Mutating a minibinder against a bacterial transcriptional repressor

The target was a transcriptional repressor from Propionibacteriaceae.

Target sequence: MPATVTLSPEEATALLRNAGLRVTRQRVAALQSLADHKHATVDHIVTSLEGGLPKVSFQAVYLVVADLLRAGIITRLDLPGHPSRYELNLRDNHHHVVCTVCGRVEDVACAVGEAPCLHPSQTHDMDIAVADVLYRGVCRACRENPAP

Starting binder sequence: GSSSRSGKEATILRMLSELREQIPDVESMSKDERDVYRDYFKELIRRAKESGSEEAKRAVRDFFREFVRRFPDSKDEDIVRIRRLALEFLASQ

The two are predicted to dock like this:
Amino acid sequence: MPATVTLSPEEATALLRNAGLRVTRQRVAALQSLADHKHATVDHIVTSLEGGLPKVSFQAVYLVVADLLRAGIITRLDLPGHPSRYELNLRDNHHHVVCTVCGRVEDVACAVGEAPCLHPSQTHDMDIAVADVLYRGVCRACRENPAP
Amino acid sequence: GSSSRSGKEATILRMLSELREQIPDVESMSKDERDVYRDYFKELIRRAKESGSEEAKRAVRDFFREFVRRFPDSKDEDIVRIRRLALEFLASQ
Repeated sequence: MPATVTLSPEEATALLRNAGLRVTRQRVAALQSLADHKHATVDHIVTSLEGGLPKVSFQAVYLVVADLLRAGIITRLDLPGHPSRYELNLRDNHHHVVCTVCGRVEDVACAVGEAPCLHPSQTHDMDIAVADVLYRGVCRACRENPAP
Repeated sequence: GSSSRSGKEATILRMLSELREQIPDVESMSKDERDVYRDYFKELIRRAKESGSEEAKRAVRDFFREFVRRFPDSKDEDIVRIRRLALEFLASQ
């Protein structure tokens, strides 16, 4: 059984309410989809919602995701050359490794254990609260089976 | 496959129909909305390229031409990135 975060409708409602967002079926369903599918693309979310909300539009799902991002409920992982991934913001200071060839993403715990785990060379007069780290590399499978 | 192409084409046309009803006003959007629309454009491009359909690619190009005409060059890097996706697709075809 893969390790997933299970999110009840009550928990999804609480997340939305605490962020000042109206509770809607689409927003609850999107959050539950993100709990079930770590590192989901919007296409994964649309597909998962069509089973229960068959009239949901692509643009409506993208706008739900934008609202959830702005509210800080989810985070976005921008992957050059691959579709962006989204996940629940668990506020556990984890980071990501990504294979730049196949787009495989895995969670990694912060090696330092304290945020920010990295200090910039210049702060530009800002209080630095967090360092988000994306480790980009090539997985063993892709190194052993390179494209022709 | 012909059946695979037909289904892929239909999805692209649905995405375009939604966008044409309300062309995204990227200048009035937040950063998060711009990031999400950039992802939307990336997905549209990916589907168009994988579809094997010249009609789908043409429809996407027509939409992107209208988009770049309505939202001329900007100093906002988020908008520049969205426009760049559209311009690169137009140039590659």

All structures and mutation effects described here were computed, and none was measured by experiment.

The first candidate, E18R+Y40G, was predicted to bind far worse than the starting design, which served as the initial reference. Binder E18 had hydrogen-bonded to the backbone of target F58 and Q59, while binder Y40 lay against F58, Q59 and Y62. No reliable binding pose emerged. Arginine cannot accept hydrogen bonds as glutamate does, and glycine removes the whole ring, so either mutation could have been responsible.

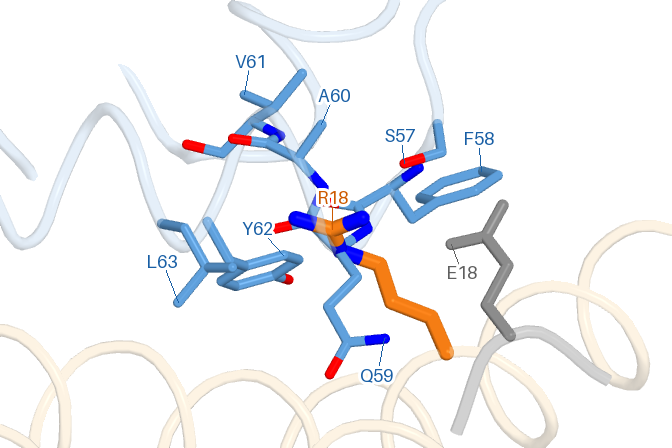
E18R laid onto the reference pose near target S57, F58 and Q59, with the old side chain gray, the new one orange and target residues blue. Dashes in these pictures mark polar contacts in a single prediction; the text goes by what most predictions agree on, which may be fewer bonds.

R14M+D39P was strongly disfavored by the calculation. Binder R14 had formed a salt bridge with target E50, and binder D39 had paired with target R76 while hydrogen-bonding to S84 and Y86. Neither replacement carries a charge, and proline may also have distorted the binder's second helix. The candidate could not be placed with confidence.

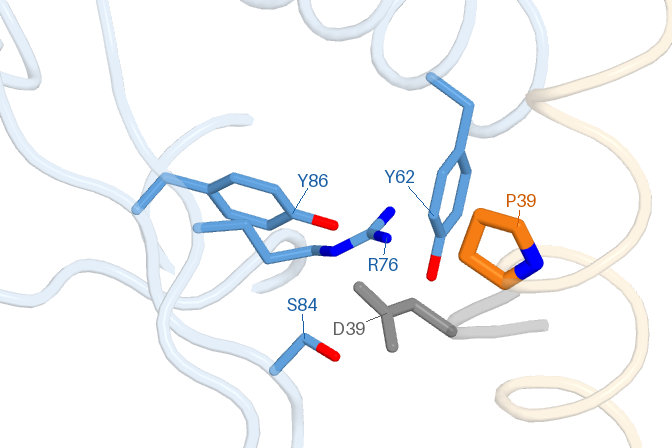
D39P beside target Y62, R76, S84 and Y86.

With L19K+Q22V+D35E, predicted binding was greatly reduced. Binder L19 and Q22 had only grazed target Q59; afterward, K19 made no lasting contact and the V22 backbone hydrogen-bonded to Q59. Binder E35 kept the salt bridge to target R76. The pose shifted, however, and binder E18 lost its hold on target S57 and F58, a possible source of the penalty.

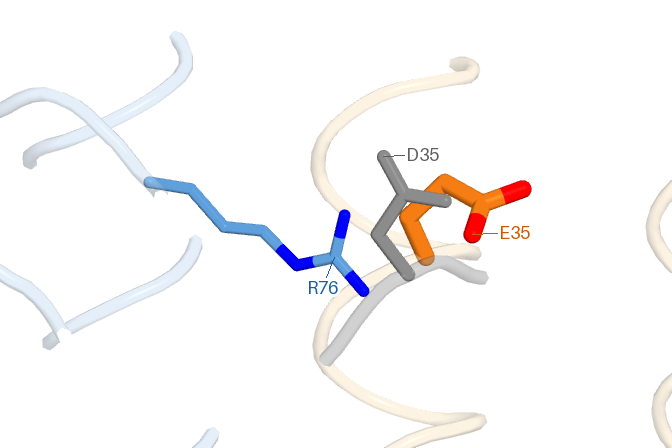
D35E next to target R76.

E18L+V36I was predicted to be very damaging. Leucine could not reproduce the hydrogen bonds from binder E18 to the target backbone, and isoleucine added bulk where binder V36 had rested on target Y62 and A66. With no dependable model of the complex, both explanations remained open.

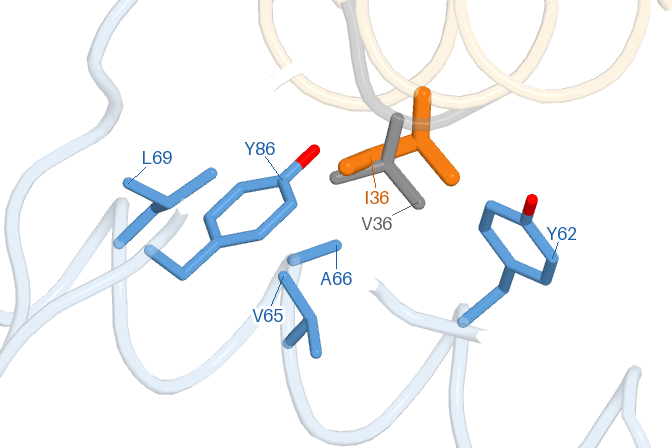
V36I among target Y62, V65, A66, L69 and Y86.

The predicted effect of T11S+R38F was strongly negative. Binder T11 had touched target F58, and binder R38 had formed a salt bridge with target D78, despite lying near the positive R76. Losing a methyl group at the first site or a charge at the second may have mattered, but the new pose was too uncertain to tell.

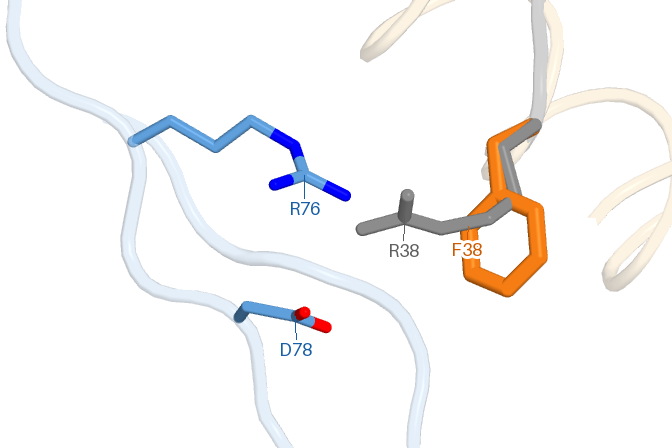
R38F overlaid on the reference pose beside target R76 and D78.

L19S+Y40F was predicted to bind worse. Binder S19 only brushed target S57, and F40 kept the ring's packing against target F58, Q59 and Y62. Elsewhere, binder E33 gained contacts, but binder R14 lost target E50 and F58, and binder E18 lost its hydrogen bond to F58. The cost may therefore have come from loosening the first helix.

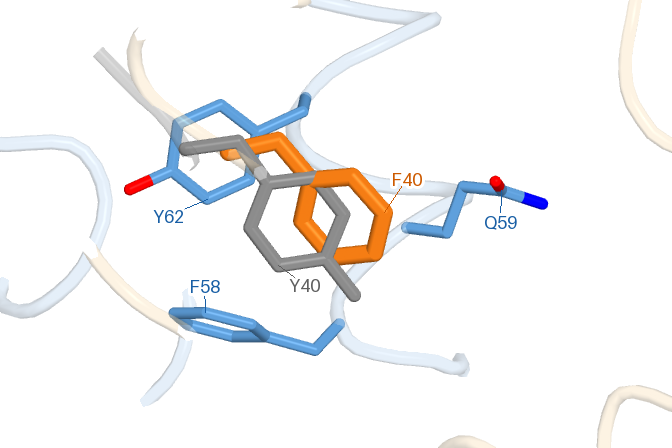
Y40F with target F58, Q59 and Y62.

The calculation disfavored E33N+Y40W+E43M. Binder N33 gained hydrogen bonds to target Y62 and R70, and binder M43 settled against target V42, D43 and V46. Binder W40 kept target F58 and Y62 but traded Q59 for V42, while binder E18 and Y37 also lost contacts with Q59. Those losses may have outweighed the gains.

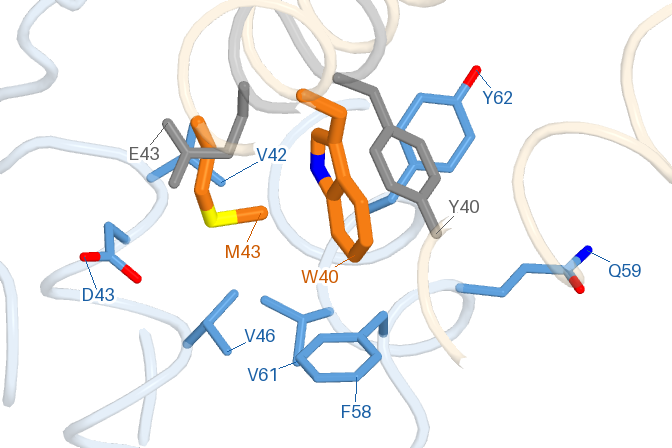
Y40W and E43M near target V42, D43, V46, F58, Q59 and Y62.

R14Q+M15L+D35K sharply reduced predicted binding. Binder R14 and M15 had both leaned on target F58, but neither replacement held a steady contact, and binder T11 lost F58 too. At binder position 35, a positive lysine replaced the acid that had paired with target R76. Both helices thus appeared less well anchored.

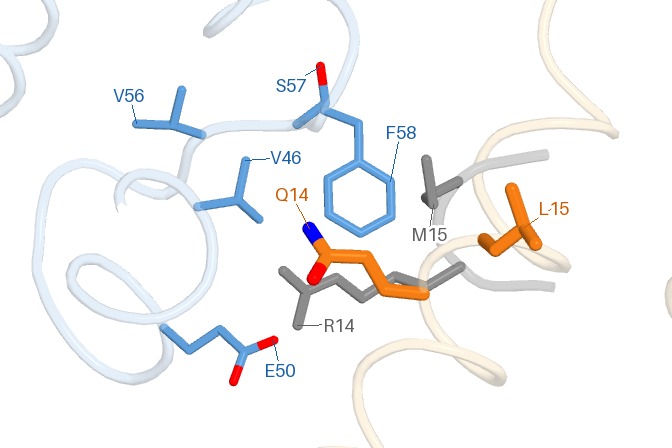
R14Q and M15L near target E50 and F58, with the old binder laid onto the new pose.

T11V+E18T+E33F was predicted to bind much worse. No trustworthy pose was found. Binder T11 had met target F58, and binder E33 had scarcely reached target A66. Threonine was probably too short to make the hydrogen bonds of binder E18, which fitted the earlier results at that position, although E18 was never mutated alone.

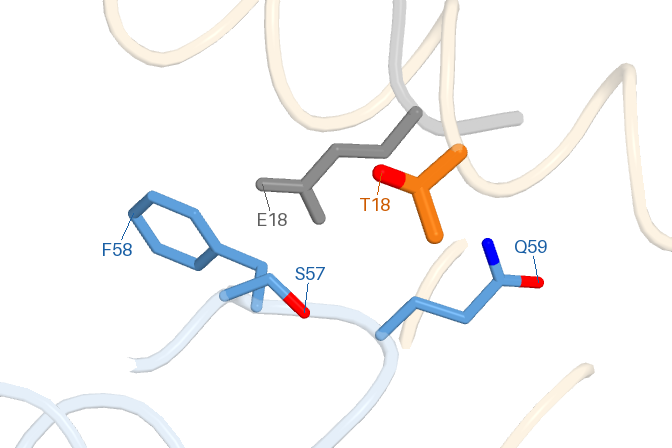
E18T superimposed on the reference pose at target S57, F58 and Q59.

For V36L+Y37M, the predicted effect was large and negative. Binder V36 had sat against target Y62 and A66, while binder Y37 had touched target L63 and hydrogen-bonded to Q59. The new arrangement was unresolved. As with isoleucine, leucine may have been too large for position 36, and methionine lacked the ring and hydroxyl of tyrosine.

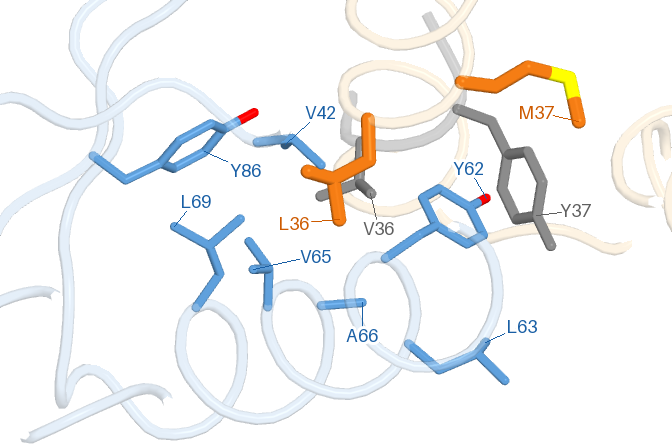
V36L and Y37M facing target Y62, L63, V65 and A66.

D32E+D35E improved predicted binding and became the new reference. Each mutation lengthened an acidic side chain by one carbon. Binder D32 had touched only target L69, whereas E32 also reached A66 and R70. Binder E35 stayed against target R76 but no longer formed the salt bridge. The broader packing at position 32 was a plausible cause, though the mutations were not tested separately.

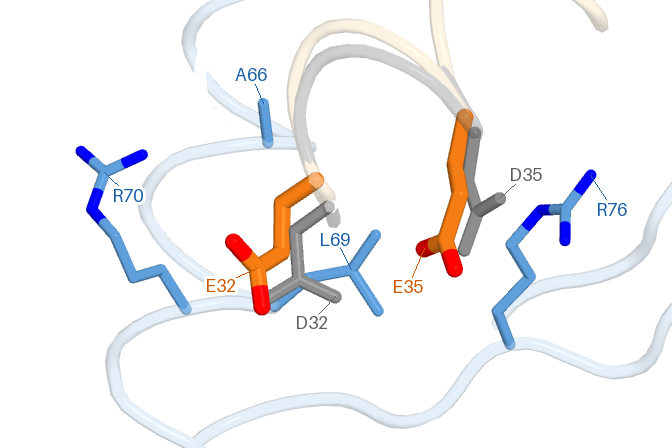
D32E and D35E alongside target A66, L69, R70 and R76.

E32I+Y37M+R46K was heavily disfavored by the calculation. It put a branched hydrophobe where binder E32 had spanned target A66, L69 and R70, and again removed the ring of binder Y37. Binder R46 had made only glancing contact with target D43. Without a credible pose, the contacts could not identify the cause.

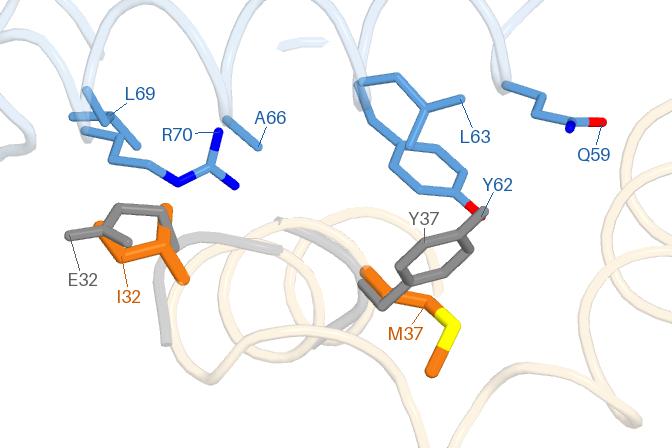
E32I and Y37M near target Q59, L63, A66, L69 and R70.

M15L+Q22M+E43M was predicted to be advantageous and was carried forward as the reference. Binder L15 kept the contact with target F58, and binder M22 packed against target Q59 and Y62, where glutamine had hardly reached. Binder E43 had sat beside the equally negative target D43; methionine removed that likely repulsion and covered V42, D43 and V46. Binder E32 also gained a salt bridge to target R70. Both M15L and E43M had appeared in disfavored candidates, a reminder that a combination's result need not apply to each member.

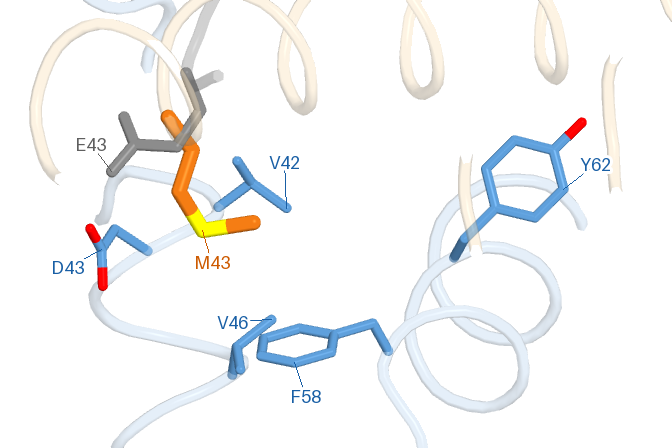
E43M beside target V42, D43 and V46.

Predicted binding fell steeply with M22E+Y40R+K42V. Charges replaced binder M22 and Y40, both of which had packed against target Y62. Valine also could not supply the salt bridge from binder K42 to target D78, or its hydrogen bonds to H82 and S84. Any of these changes might explain why no convincing complex was modelled.

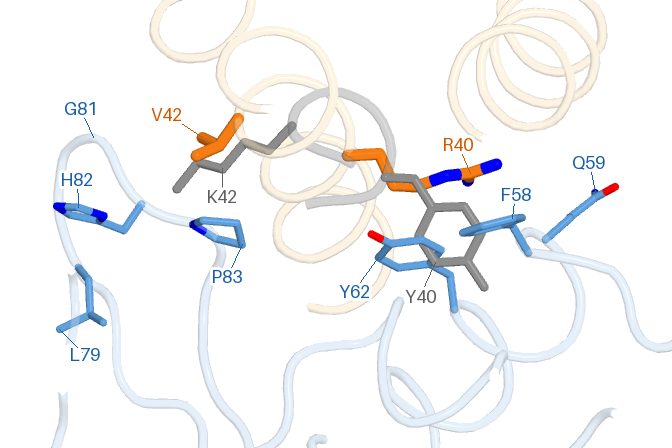
Y40R and K42V with target F58, Y62, L79 and H82.

M22I+E33K+D39S was predicted to be highly damaging. Binder E33 had by now formed a salt bridge with target R70, which lysine would be expected to repel. Serine lacked the charge that paired binder D39 with target R76, and isoleucine had less reach than binder M22. These remained inferences, since the pose was unreliable.

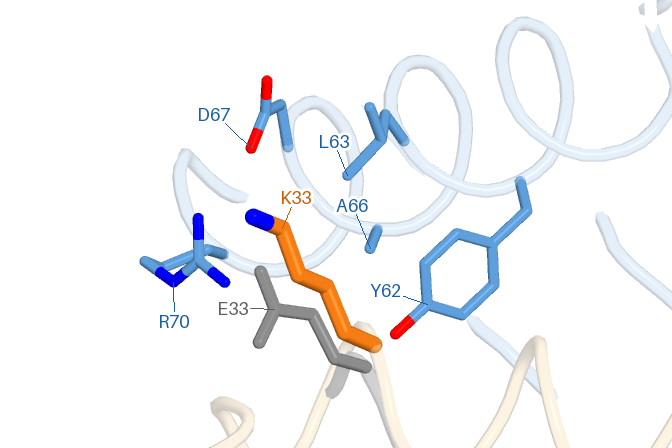
E33K laid onto the reference pose near target Y62, A66, D67 and R70.

S30D+E32W left predicted binding essentially unchanged, and the reference was kept. Binder D30 formed a salt bridge with target R70 in place of serine's hydrogen bond. Binder W32 lost glutamate's bridge to that arginine but still lay against target L69 and R70. One charge pair may simply have substituted for the other.

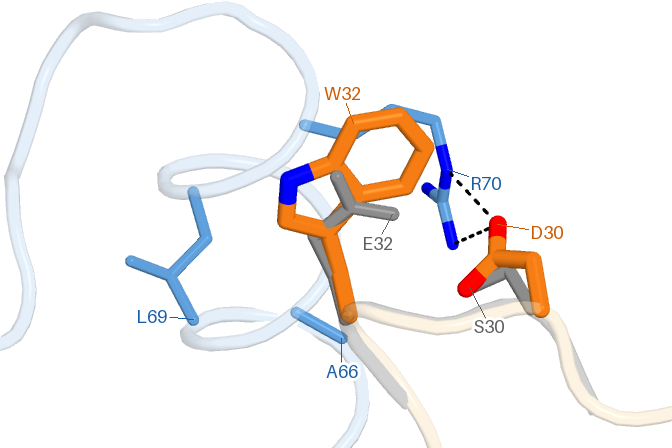
S30D and E32W by target A66, L69 and R70.

L15F+E32A was predicted to be tolerated, with no clear gain, and was not adopted. Binder F15 still met target F58, and even the small A32 touched target A66, L69 and R70. The salt bridges from binder positions 32 and 33 to R70 disappeared, suggesting that they were dispensable or offset by new packing, such as binder M29 on target Y62.

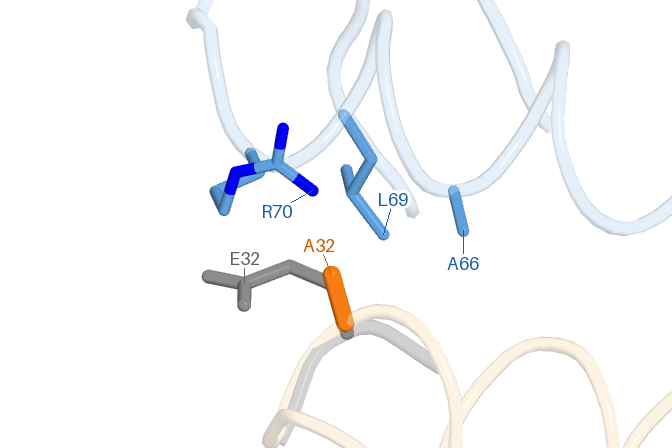
E32A opposite target A66, L69 and R70.

E32Y+E33L+Y40D was predicted to bind far worse. No pose could be assigned with confidence. Binder position 32 had already accepted both large and small residues, so the other mutations seemed likelier causes. Leucine removed the charge of binder E33 near target R70, and aspartate put a short acid where binder Y40 had nestled among target V42, F58 and Y62.

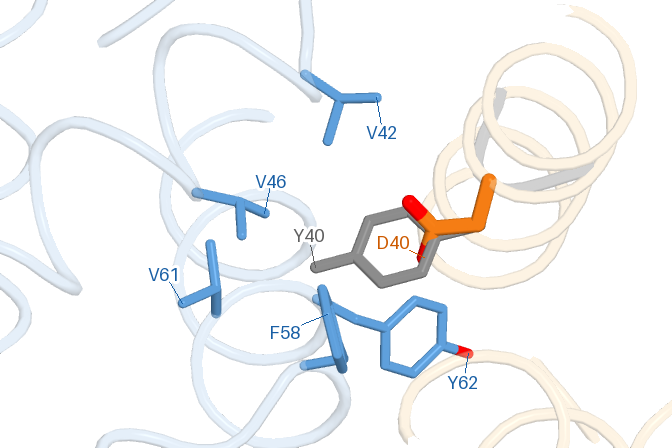
Y40D overlaid on the reference pose among target V42, F58 and Y62.

The best design overall carried M15L+Q22M+D32E+D35E+E43M and was predicted to bind far better than the start.

Final binder sequence: GSSSRSGKEATILRLLSELREMIPDVESMSKEEREVYRDYFKMLIRRAKESGSEEAKRAVRDFFREFVRRFPDSKDEDIVRIRRLALEFLASQ

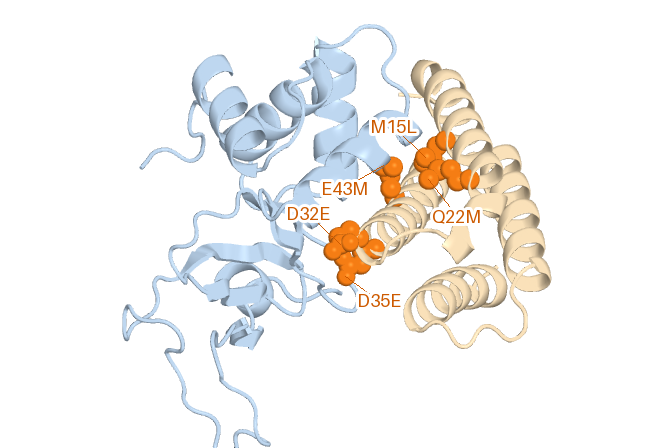
The whole final complex, with the target pale blue, the binder pale orange and side chains that differ from the start as orange spheres.

The predictions favored a binder that covered target F58 and Y62 and the neighboring V42 and V46. Binder T11, R14 and a hydrophobic residue at position 15 gathered around F58, while methionines at 22 and 43, valine at 36 and tyrosine at 40 covered the rest. Polar contacts bordered this patch: binder E18 with the target backbone at F58 and Q59, binder D39 with target R76, S84 and Y86, and the positive binder residues R14, R38, K42 and R47 with the target acids E50, D78 and D43. Binder position 32, facing target L69 and R70, was more permissive, accepting glutamate, tryptophan or alanine.

Because every candidate combined mutations, the lessons for individual positions remained inferences. Within that limit, the predictions favored keeping the acids at binder positions 18 and 39, the tyrosine at 40 and the positive charges opposite target acids. They argued against enlarging binder V36, placing proline within the second helix, or introducing lysine opposite target R70 or R76.